A nanobody against QueH, edit by edit

The starting design was a 122-residue nanobody modelled against two neighboring patches of the epoxyqueuosine reductase QueH from Desulfonatronovibrionaceae. All structures and effects here came from structure prediction, and real binding may differ.

Target: MPSRVLLHICCGPCSVFPVTSLLEQGHEVMGFFYNPNIQPLQEYLLRREAAEQAAGELGIRMIFQDQDVDPRVFLRQVAFREDRRCFLCHQMRLERTLSAARRGGFNFFSTTLMFSRMQPFEQILALGRTLETEKCRFLDQDFRPGWQQGTEKSRAMGLYRQNYCGCIYSEFERFKSSLPQNEQ

Starting nanobody: QVQLQESGGGLVQPGGSLRLSCSASGSTSSILLMGWYRQALGKQRELVANINSGGYTNYIDSVKGRFTISRDNAKNMVYLQMNSLKPEDTAVYFCNARAANPSRIYRIDAYWGQGTQVTVSS

Predicted structure:
Amino acid sequence: MPSRVLLHICCGPCSVFPVTSLLEQGHEVMGFFYNPNIQPLQEYLLRREAAEQAAGELGIRMIFQDQDVDPRVFLRQVAFREDRRCFLCHQMRLERTLSAARRGGFNFFSTTLMFSRMQPFEQILALGRTLETEKCRFLDQDFRPGWQQGTEKSRAMGLYRQNYCGCIYSEFERFKSSLPQNEQ
Amino acid sequence: QVQLQESGGGLVQPGGSLRLSCSASGSTSSILLMGWYRQALGKQRELVANINSGGYTNYIDSVKGRFTISRDNAKNMVYLQMNSLKPEDTAVYFCNARAANPSRIYRIDAYWGQGTQVTVSS
Repeated sequence: MPSRVLLHICCGPCSVFPVTSLLEQGHEVMGFFYNPNIQPLQEYLLRREAAEQAAGELGIRMIFQDQDVDPRVFLRQVAFREDRRCFLCHQMRLERTLSAARRGGFNFFSTTLMFSRMQPFEQILALGRTLETEKCRFLDQDFRPGWQQGTEKSRAMGLYRQNYCGCIYSEFERFKSSLPQNEQ
Repeated sequence: QVQLQESGGGLVQPGGSLRLSCSASGSTSSILLMGWYRQALGKQRELVANINSGGYTNYIDSVKGRFTISRDNAKNMVYLQMNSLKPEDTAVYFCNARAANPSRIYRIDAYWGQGTQVTVSS
């Protein structure tokens, strides 16, 4: 049965296959951009634009929740727990998505994090199933099989492509090998 | 407002090289992303490469290893070094900039140059 899905969008390129797949299955899909984890502000703006562009090209509407873009929101949440920050990051985004889906009367919520080959898929799946309610279920479709197809289409659309997961800690991890080596 | 001016296009033999330059002027401090697009005759405009303010680059697969995008933030310039050129690279190349709108915090404006022709032909 077709149903109304609120789909958390982590980035434009990551949305292309999940949105396309859900629409082909007959779902009504609305995008939900809530990513307080992205630093710096300039990177947030670029990813936000790419998500908006992708939504327009794919023919869906998008909700943007920009109020938590202040980096203190994310940084304080993960302070002294940085080694487990990715779980907290996923929790922040999925909890907000569920809250919005319930207020909007959506039957399902899900996330384009389920498309990523670099994210801990099983942990995200478990979190979504833990959060779901009787009236708003986690749509647990694994989008990773469409990775090649989605990546090719997103490049053809000219979407901005990110070079690190999102947070300043992931940017550090991605590029720390470029640092001069300490001799001690 | 941002104004873009391209240069460096021309006629070159297969296997040759060209370096495209794009000069940005106006409200350049608001530029978040610069890139090159190309449009071959009868085809849609396609992304070639882009580079953000932090120096992170992306390329389409058909140019990886042959083309290099770079920028000089002090001069507000972006360059596209094109090596090992093929007839398939023949197109009008356009510089593109995406800049934050100073009056609308979450709006990004796109700006385009007028284009420069690159022709790869024996």

With residues numbered sequentially rather than by an antibody scheme, the first patch was a target helix carrying Gln42, Leu45, Leu46, Arg48 and Glu49. The nanobody covered it with Leu32 and Leu33 of CDR1 and Arg98, Tyr106 and Ile108 of CDR3. The second centered on the target loop from Gly158 to Tyr164, met by Asn52, Tyr56 and Asn58 of CDR2. From the framework, Leu47 rested on the target's Gly158 and Asp61 formed a salt bridge with its Arg155. Each mutant was built on and compared with the best design so far, called the reference, and all edits were to the nanobody.

The first mutant combined L32I, T57E and I108Y. Leu32 had rested on the target's Gln42, Leu45 and Leu46, Thr57 had grazed Asn163, and Ile108 had lain against Leu45, Leu46 and Glu49. Predicted binding was much weaker, with no reliable placement of the nanobody. A bulky tyrosine may have crowded the helix, though the other edits could also have been responsible.

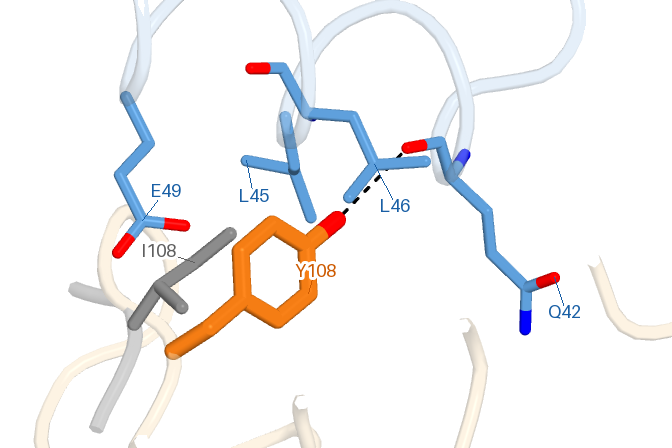
I108Y beside the target's Leu45, Leu46 and Glu49, with the old side chain gray, the new one orange and target residues blue. In every panel, a dashed line is a polar contact in that particular model; the description keeps to bonds found in a majority of the models.

Next came Y56L and R98L. Tyr56 had touched the target's Asn163, Tyr164 and Phe175 and hydrogen-bonded to Glu171, while Arg98 had formed a salt bridge with Glu49. The calculation strongly disfavored the pair and left the pose uncertain. Leucine can supply neither polar interaction, which probably mattered.

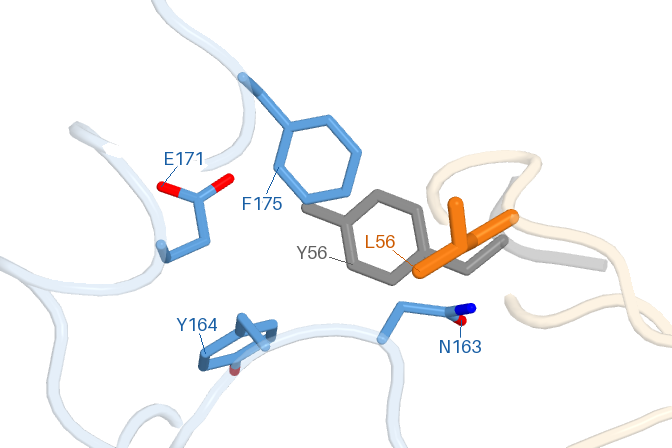
Y56L, laid onto the reference pose, with the target's Tyr164, Glu171 and Phe175.

Y56P replaced the same CDR2 tyrosine, together with Y106W, where Tyr106 had lain against the target's Tyr44, Leu45, Arg48 and Asp66. This mutant came out far behind in the prediction and had no dependable binding mode. Proline removed the ring and hydroxyl and could have bent the loop, while tryptophan needed extra room.

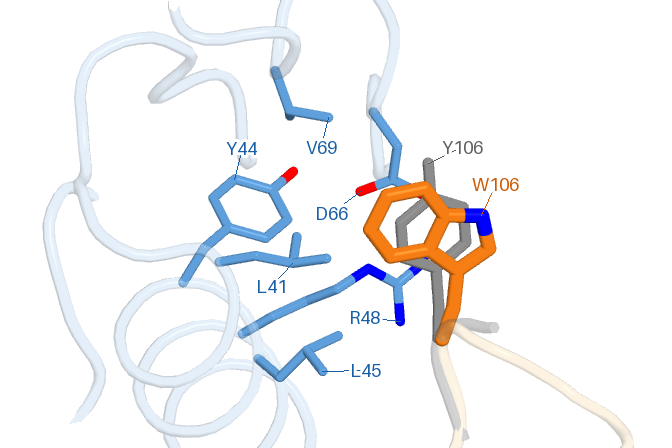
Y106W with the target's Tyr44, Leu45, Arg48 and Asp66.

L32Y and Y106R changed two residues that had both touched the target's Leu45, from CDR1 and CDR3 respectively. The modelled interface deteriorated sharply, leaving no trustworthy contacts. Arginine would have brought a positive charge near the target's Arg48, and tyrosine may have been too large at 32.

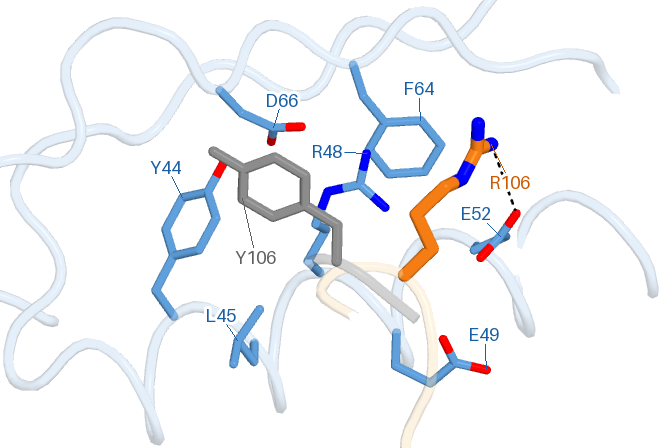
Y106R with the target's Arg48, Glu52 and Asp66.

Another mutant paired L33A with Y106I. Leu33 had spanned the two patches by touching the target's Leu46 and Tyr160, and Tyr106 had leaned on the helix and Asp66. It was a poorer predicted binder, and its placement was unsure. Alanine was probably too short to span that gap, although isoleucine's part could not be separated out.

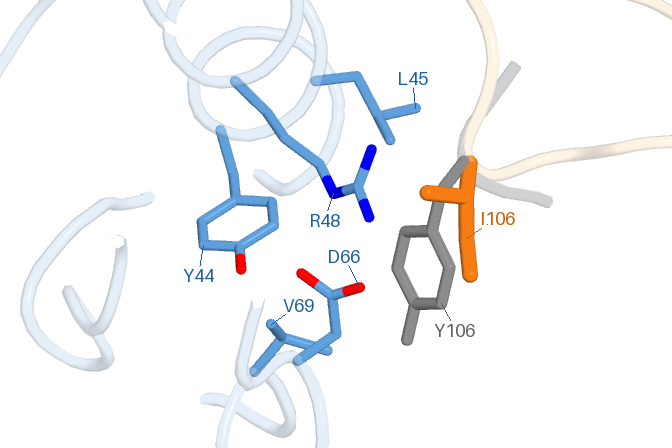
Y106I with the target's Tyr44, Leu45, Arg48 and Asp66.

I108V and A110S both fell in CDR3. Ile108 had contacted the target's Leu45, Leu46 and Glu49, whereas Ala110 had no consistent partner. The calculation favored this mutant, and it became the reference. Val108 kept Leu45 and Glu49 but let go of Leu46, Ser110 made no lasting contact, and the nanobody's Tyr106 now reached the target's Val69. A smaller side chain may have let the loop settle differently, but neither edit was tested alone.

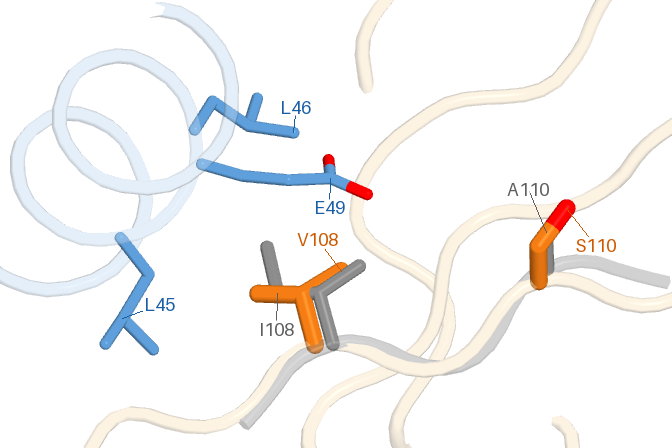
I108V and A110S with the target's Leu45, Leu46 and Glu49.

L33M and N58R followed. Leu33 had sat between the target's Leu46 and Tyr160, and Asn58 had lain along Arg161, hydrogen-bonding to its backbone. Predicted binding was far weaker, and the model could not settle on an orientation. An arginine beside the target's Arg161 may have been repelled, and flexible methionine may have fitted less snugly than leucine.

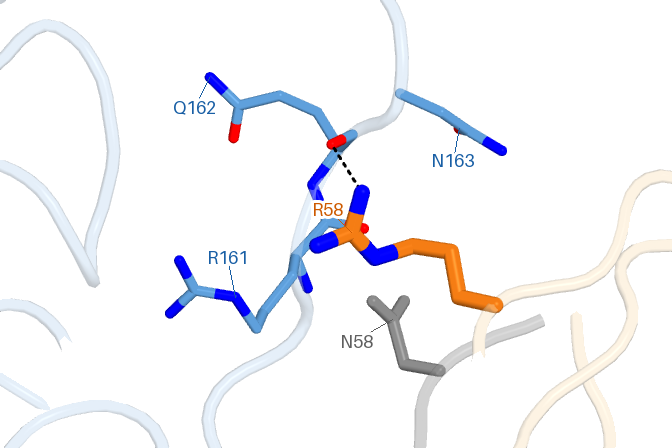
N58R with the target's Arg161, Gln162 and Asn163.

The next mutant carried L33W, Y106F and V108N. Leu33 had touched the target's Leu46 and Tyr160; Tyr106 had touched Leu45, Arg48, Asp66 and Val69; and Val108 had touched Leu45 and Glu49. It fell far behind in the prediction, without a credible pose. Tryptophan's bulk between the patches and a polar asparagine against Leu45 were both plausible causes.

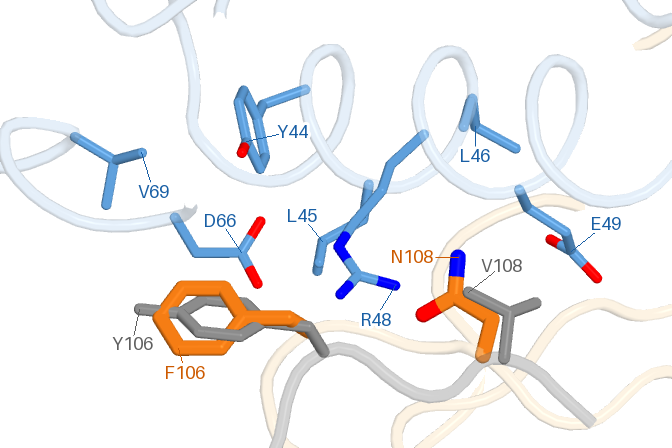
Y106F and V108N with the target's Leu45, Arg48, Glu49 and Asp66.

S53D, N58I and Y106H came together. Ser53 had hydrogen-bonded to the target's Gln42, Asn58 to the backbone of Arg161, and Tyr106 had rested against the helix, Asp66 and Val69. The result was a much poorer predicted binder that could not be placed with confidence. Isoleucine's side chain cannot form hydrogen bonds, and the other edits made their positions more polar, so several explanations were open.

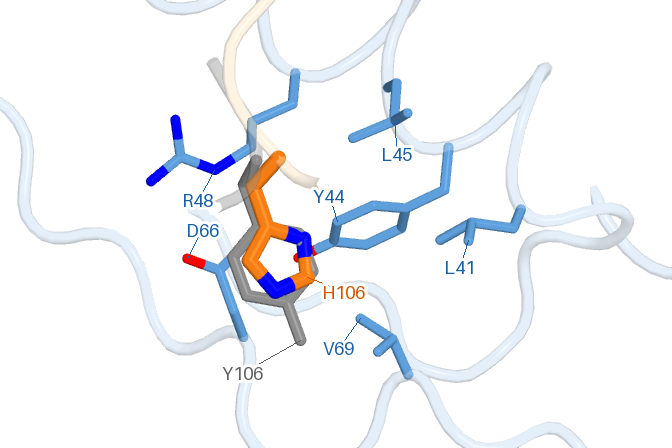
Y106H, laid onto the reference pose, with the target's Leu45, Arg48, Asp66 and Val69.

N52D and N58D turned two CDR2 amides into acids. Asn52 had hydrogen-bonded to the target's Tyr160, and Asn58 to the Arg161 backbone. The modelled interface deteriorated greatly. Both bonds disappeared: Asp52 sat near the target's negatively charged Glu43, and Asp58 only brushed Arg155 and Arg161. Repulsion and the loss of the amides' hydrogen-bond donors likely outweighed any attraction to those arginines.

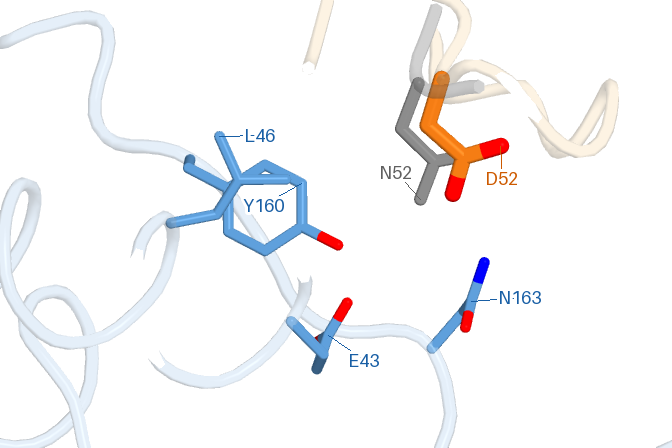
N52D with the target's Glu43 and Tyr160.

L33W returned alongside Y56K. Leu33 had linked the target's Leu46 and Tyr160, while Tyr56 had nestled by Tyr164 and Phe175 and bonded to Glu171. The pair was heavily disfavored by the calculation, and no convincing complex emerged. Lysine could in principle pair with Glu171, but it offered the aromatic neighbors no ring, and tryptophan may have been oversized.

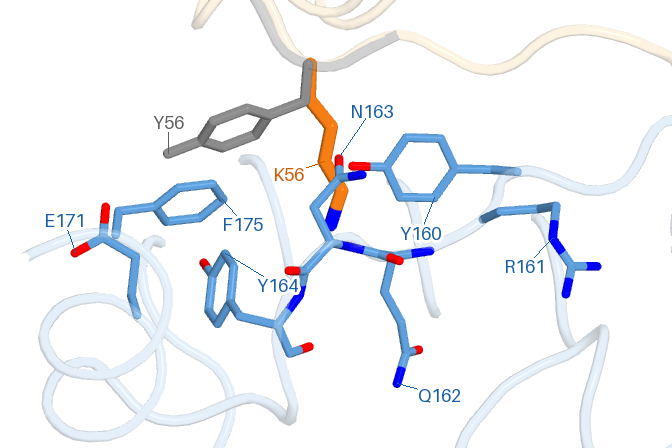
Y56K, laid onto the reference pose, with the target's Tyr164, Glu171 and Phe175.

Y56W, R98G and V108N altered both patches. Tyr56 had hydrogen-bonded to the target's Glu171, Arg98 had lain against Glu49 in a salt bridge, and Val108 had touched Leu45 and Glu49. Predicted binding weakened greatly, and the pose was unresolved. Tryptophan kept a ring but lacked the hydroxyl, and glycine gave up the salt bridge; these losses, or the polar residue at 108, could have been the cause.

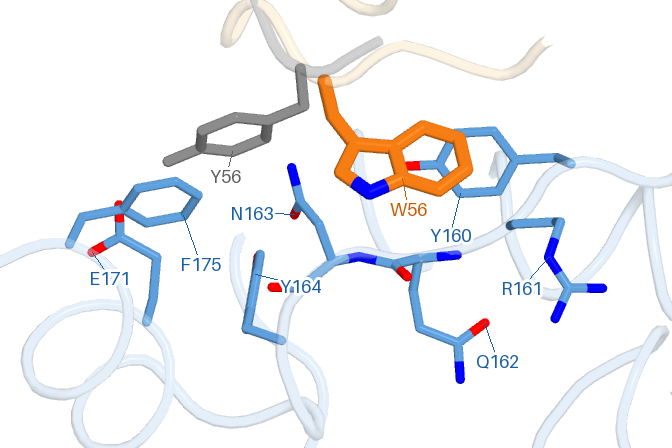
Y56W with the target's Tyr164, Glu171 and Phe175.

N58Y and Y106H replaced the amide bonded to the target's Arg161 backbone and the ring resting on Leu45, Arg48, Asp66 and Val69. In the prediction this mutant came out far behind, with no firm placement. Tyrosine was perhaps too long to reach the backbone as asparagine had, and histidine may have been too polar for its surroundings.

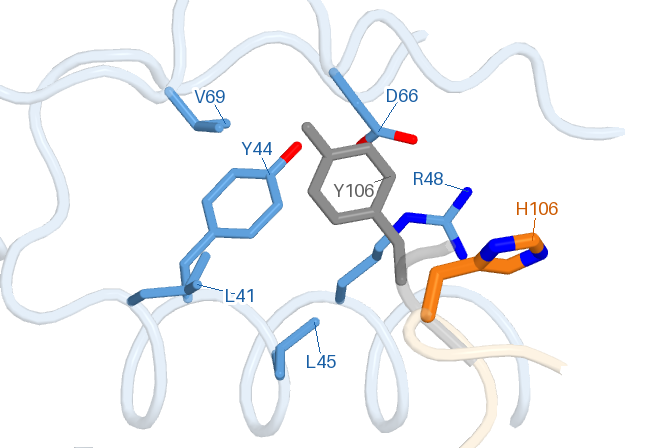
Y106H with the target's Leu45, Arg48, Asp66 and Val69.

N52D was then combined with Y106F, changing the partner of the target's Tyr160 and removing the hydroxyl from the ring beside Arg48. The mutant was a poorer predicted binder. Phe106 still touched the target's Arg48, Asp66 and Val69, exchanged Leu45 for Tyr44, and hydrogen-bonded to Arg48 through its backbone. Asp52 again lost Tyr160 and sat near Glu43, making it the likelier liability.

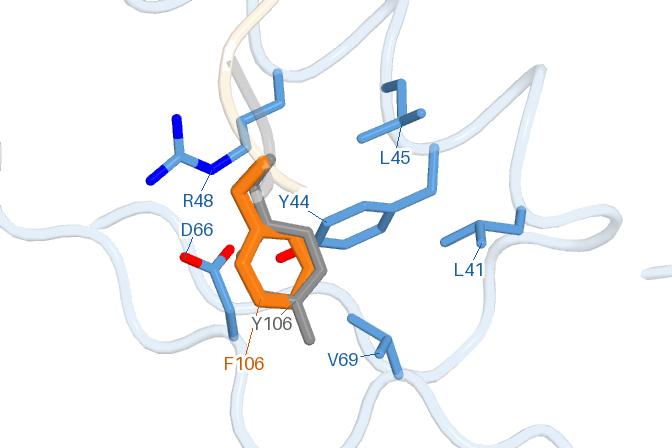
Y106F with the target's Tyr44, Arg48, Asp66 and Val69.

Another mutant joined Y106F to N58Q and N101A. Tyr106 had lain against the target's helix, Asp66 and Val69, Asn58 had bonded to the Arg161 backbone, and Asn101 in CDR3 had no regular contact. The modelled interface improved, and all three edits entered the reference. Gln58 kept the Arg161 bond and added one to the backbone of the target's Leu159. Phe106 retained the tyrosine's partners and added Tyr44, while Ala101 stayed uninvolved. The longer amide and the more hydrophobic ring may each have helped.

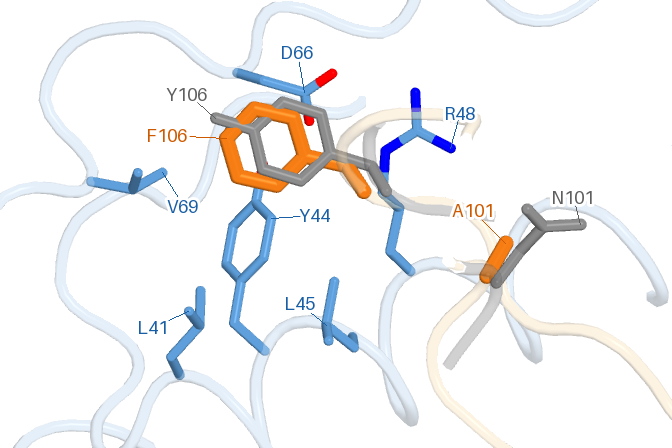
Y106F and N101A with the target's Tyr44, Leu45, Arg48, Asp66 and Val69.

R104N and F106L came next, both in CDR3. Arg104 had no persistent contact, while Phe106 had touched the target's Tyr44, Leu45, Arg48, Asp66 and Val69. Predicted binding was stronger, so this became the reference. Leu106 touched only Arg48 and Asp66, with a backbone hydrogen bond to Arg48, and Asn104 found no steady partner. The nanobody's Gln58 also lost its bond to the Arg161 backbone. These contacts did not explain the gain, but they showed that position 106 could do without a ring.

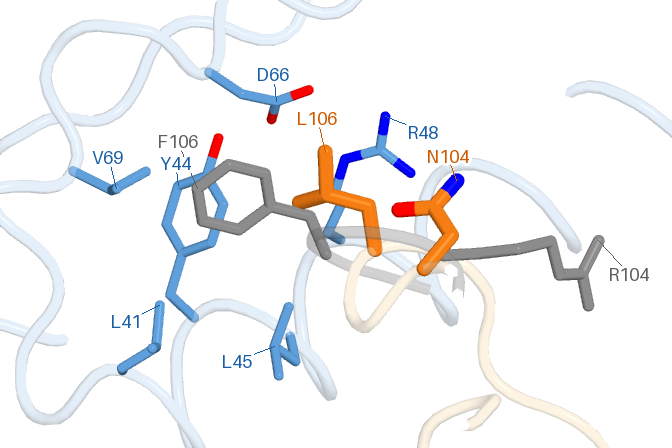
F106L and R104N with the target's Tyr44, Leu45, Arg48 and Asp66.

L32Q, L33Y and N52I changed the leucines covering the target's Leu45, Leu46 and Tyr160, along with the asparagine bonded to Tyr160. The calculation strongly disfavored the combination and gave no reliable arrangement. It put polar groups on a hydrophobic surface and a hydrocarbon where a hydrogen bond had been, probably a mismatch in both places.

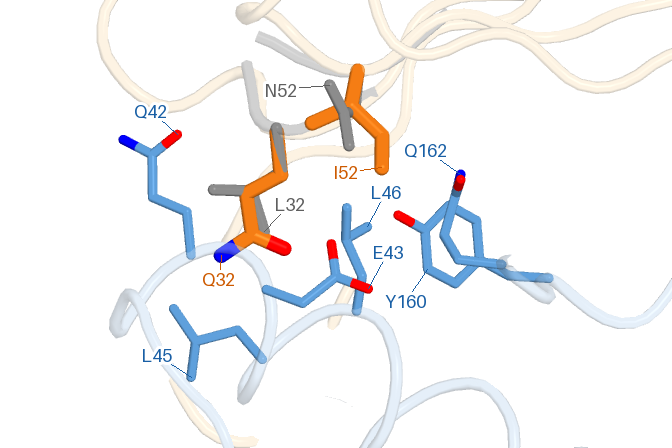
L32Q and N52I, laid onto the reference pose, with the target's Gln42, Leu45, Leu46 and Tyr160.

The best design overall was therefore the reference made by R104N and F106L. It differed from the start by N58Q, N101A, R104N, Y106L, I108V and A110S, and was a far better predicted binder with a confidently modelled interface.

Final nanobody: QVQLQESGGGLVQPGGSLRLSCSASGSTSSILLMGWYRQALGKQRELVANINSGGYTQYIDSVKGRFTISRDNAKNMVYLQMNSLKPEDTAVYFCNARAAAPSNILRVDSYWGQGTQVTVSS

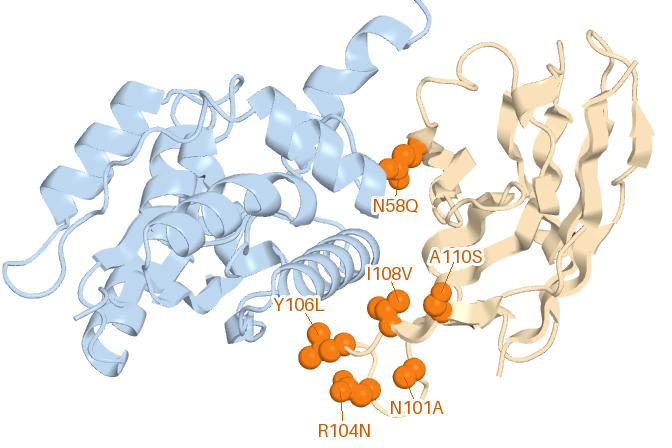
The final complex, with the target pale blue, the nanobody pale orange and side chains that differ from the start as orange spheres.

Since every mutant carried several edits, the lessons for individual positions were inferences. On the target's helix, the predictions favored leucines at nanobody positions 32 and 33 over Leu45 and Leu46, with Leu33 also reaching Tyr160. They favored Ser53 bonding to the target's Gln42, Arg98 paired with its Glu49, and a small hydrophobic valine at 108. Position 106, beside the target's Arg48 and Asp66, accepted phenylalanine or leucine, so the tyrosine hydroxyl was dispensable there.

Around the target's loop, the predictions favored neutral hydrogen-bonding side chains: Asn52 for Tyr160, Gln58 for the backbone at Leu159, and Tyr56 for Glu171, with its ring against Tyr164 and Phi175's aromatic neighborhood. The framework's Leu47 and Asp61 kept their contacts but were never varied. The changes to avoid, judging by the disfavored mutants, were an acid at 52 near the target's Glu43, loss of the amide at 58, bulky or polar residues at 32, 33 and 108, and replacement of Tyr56 or Arg98.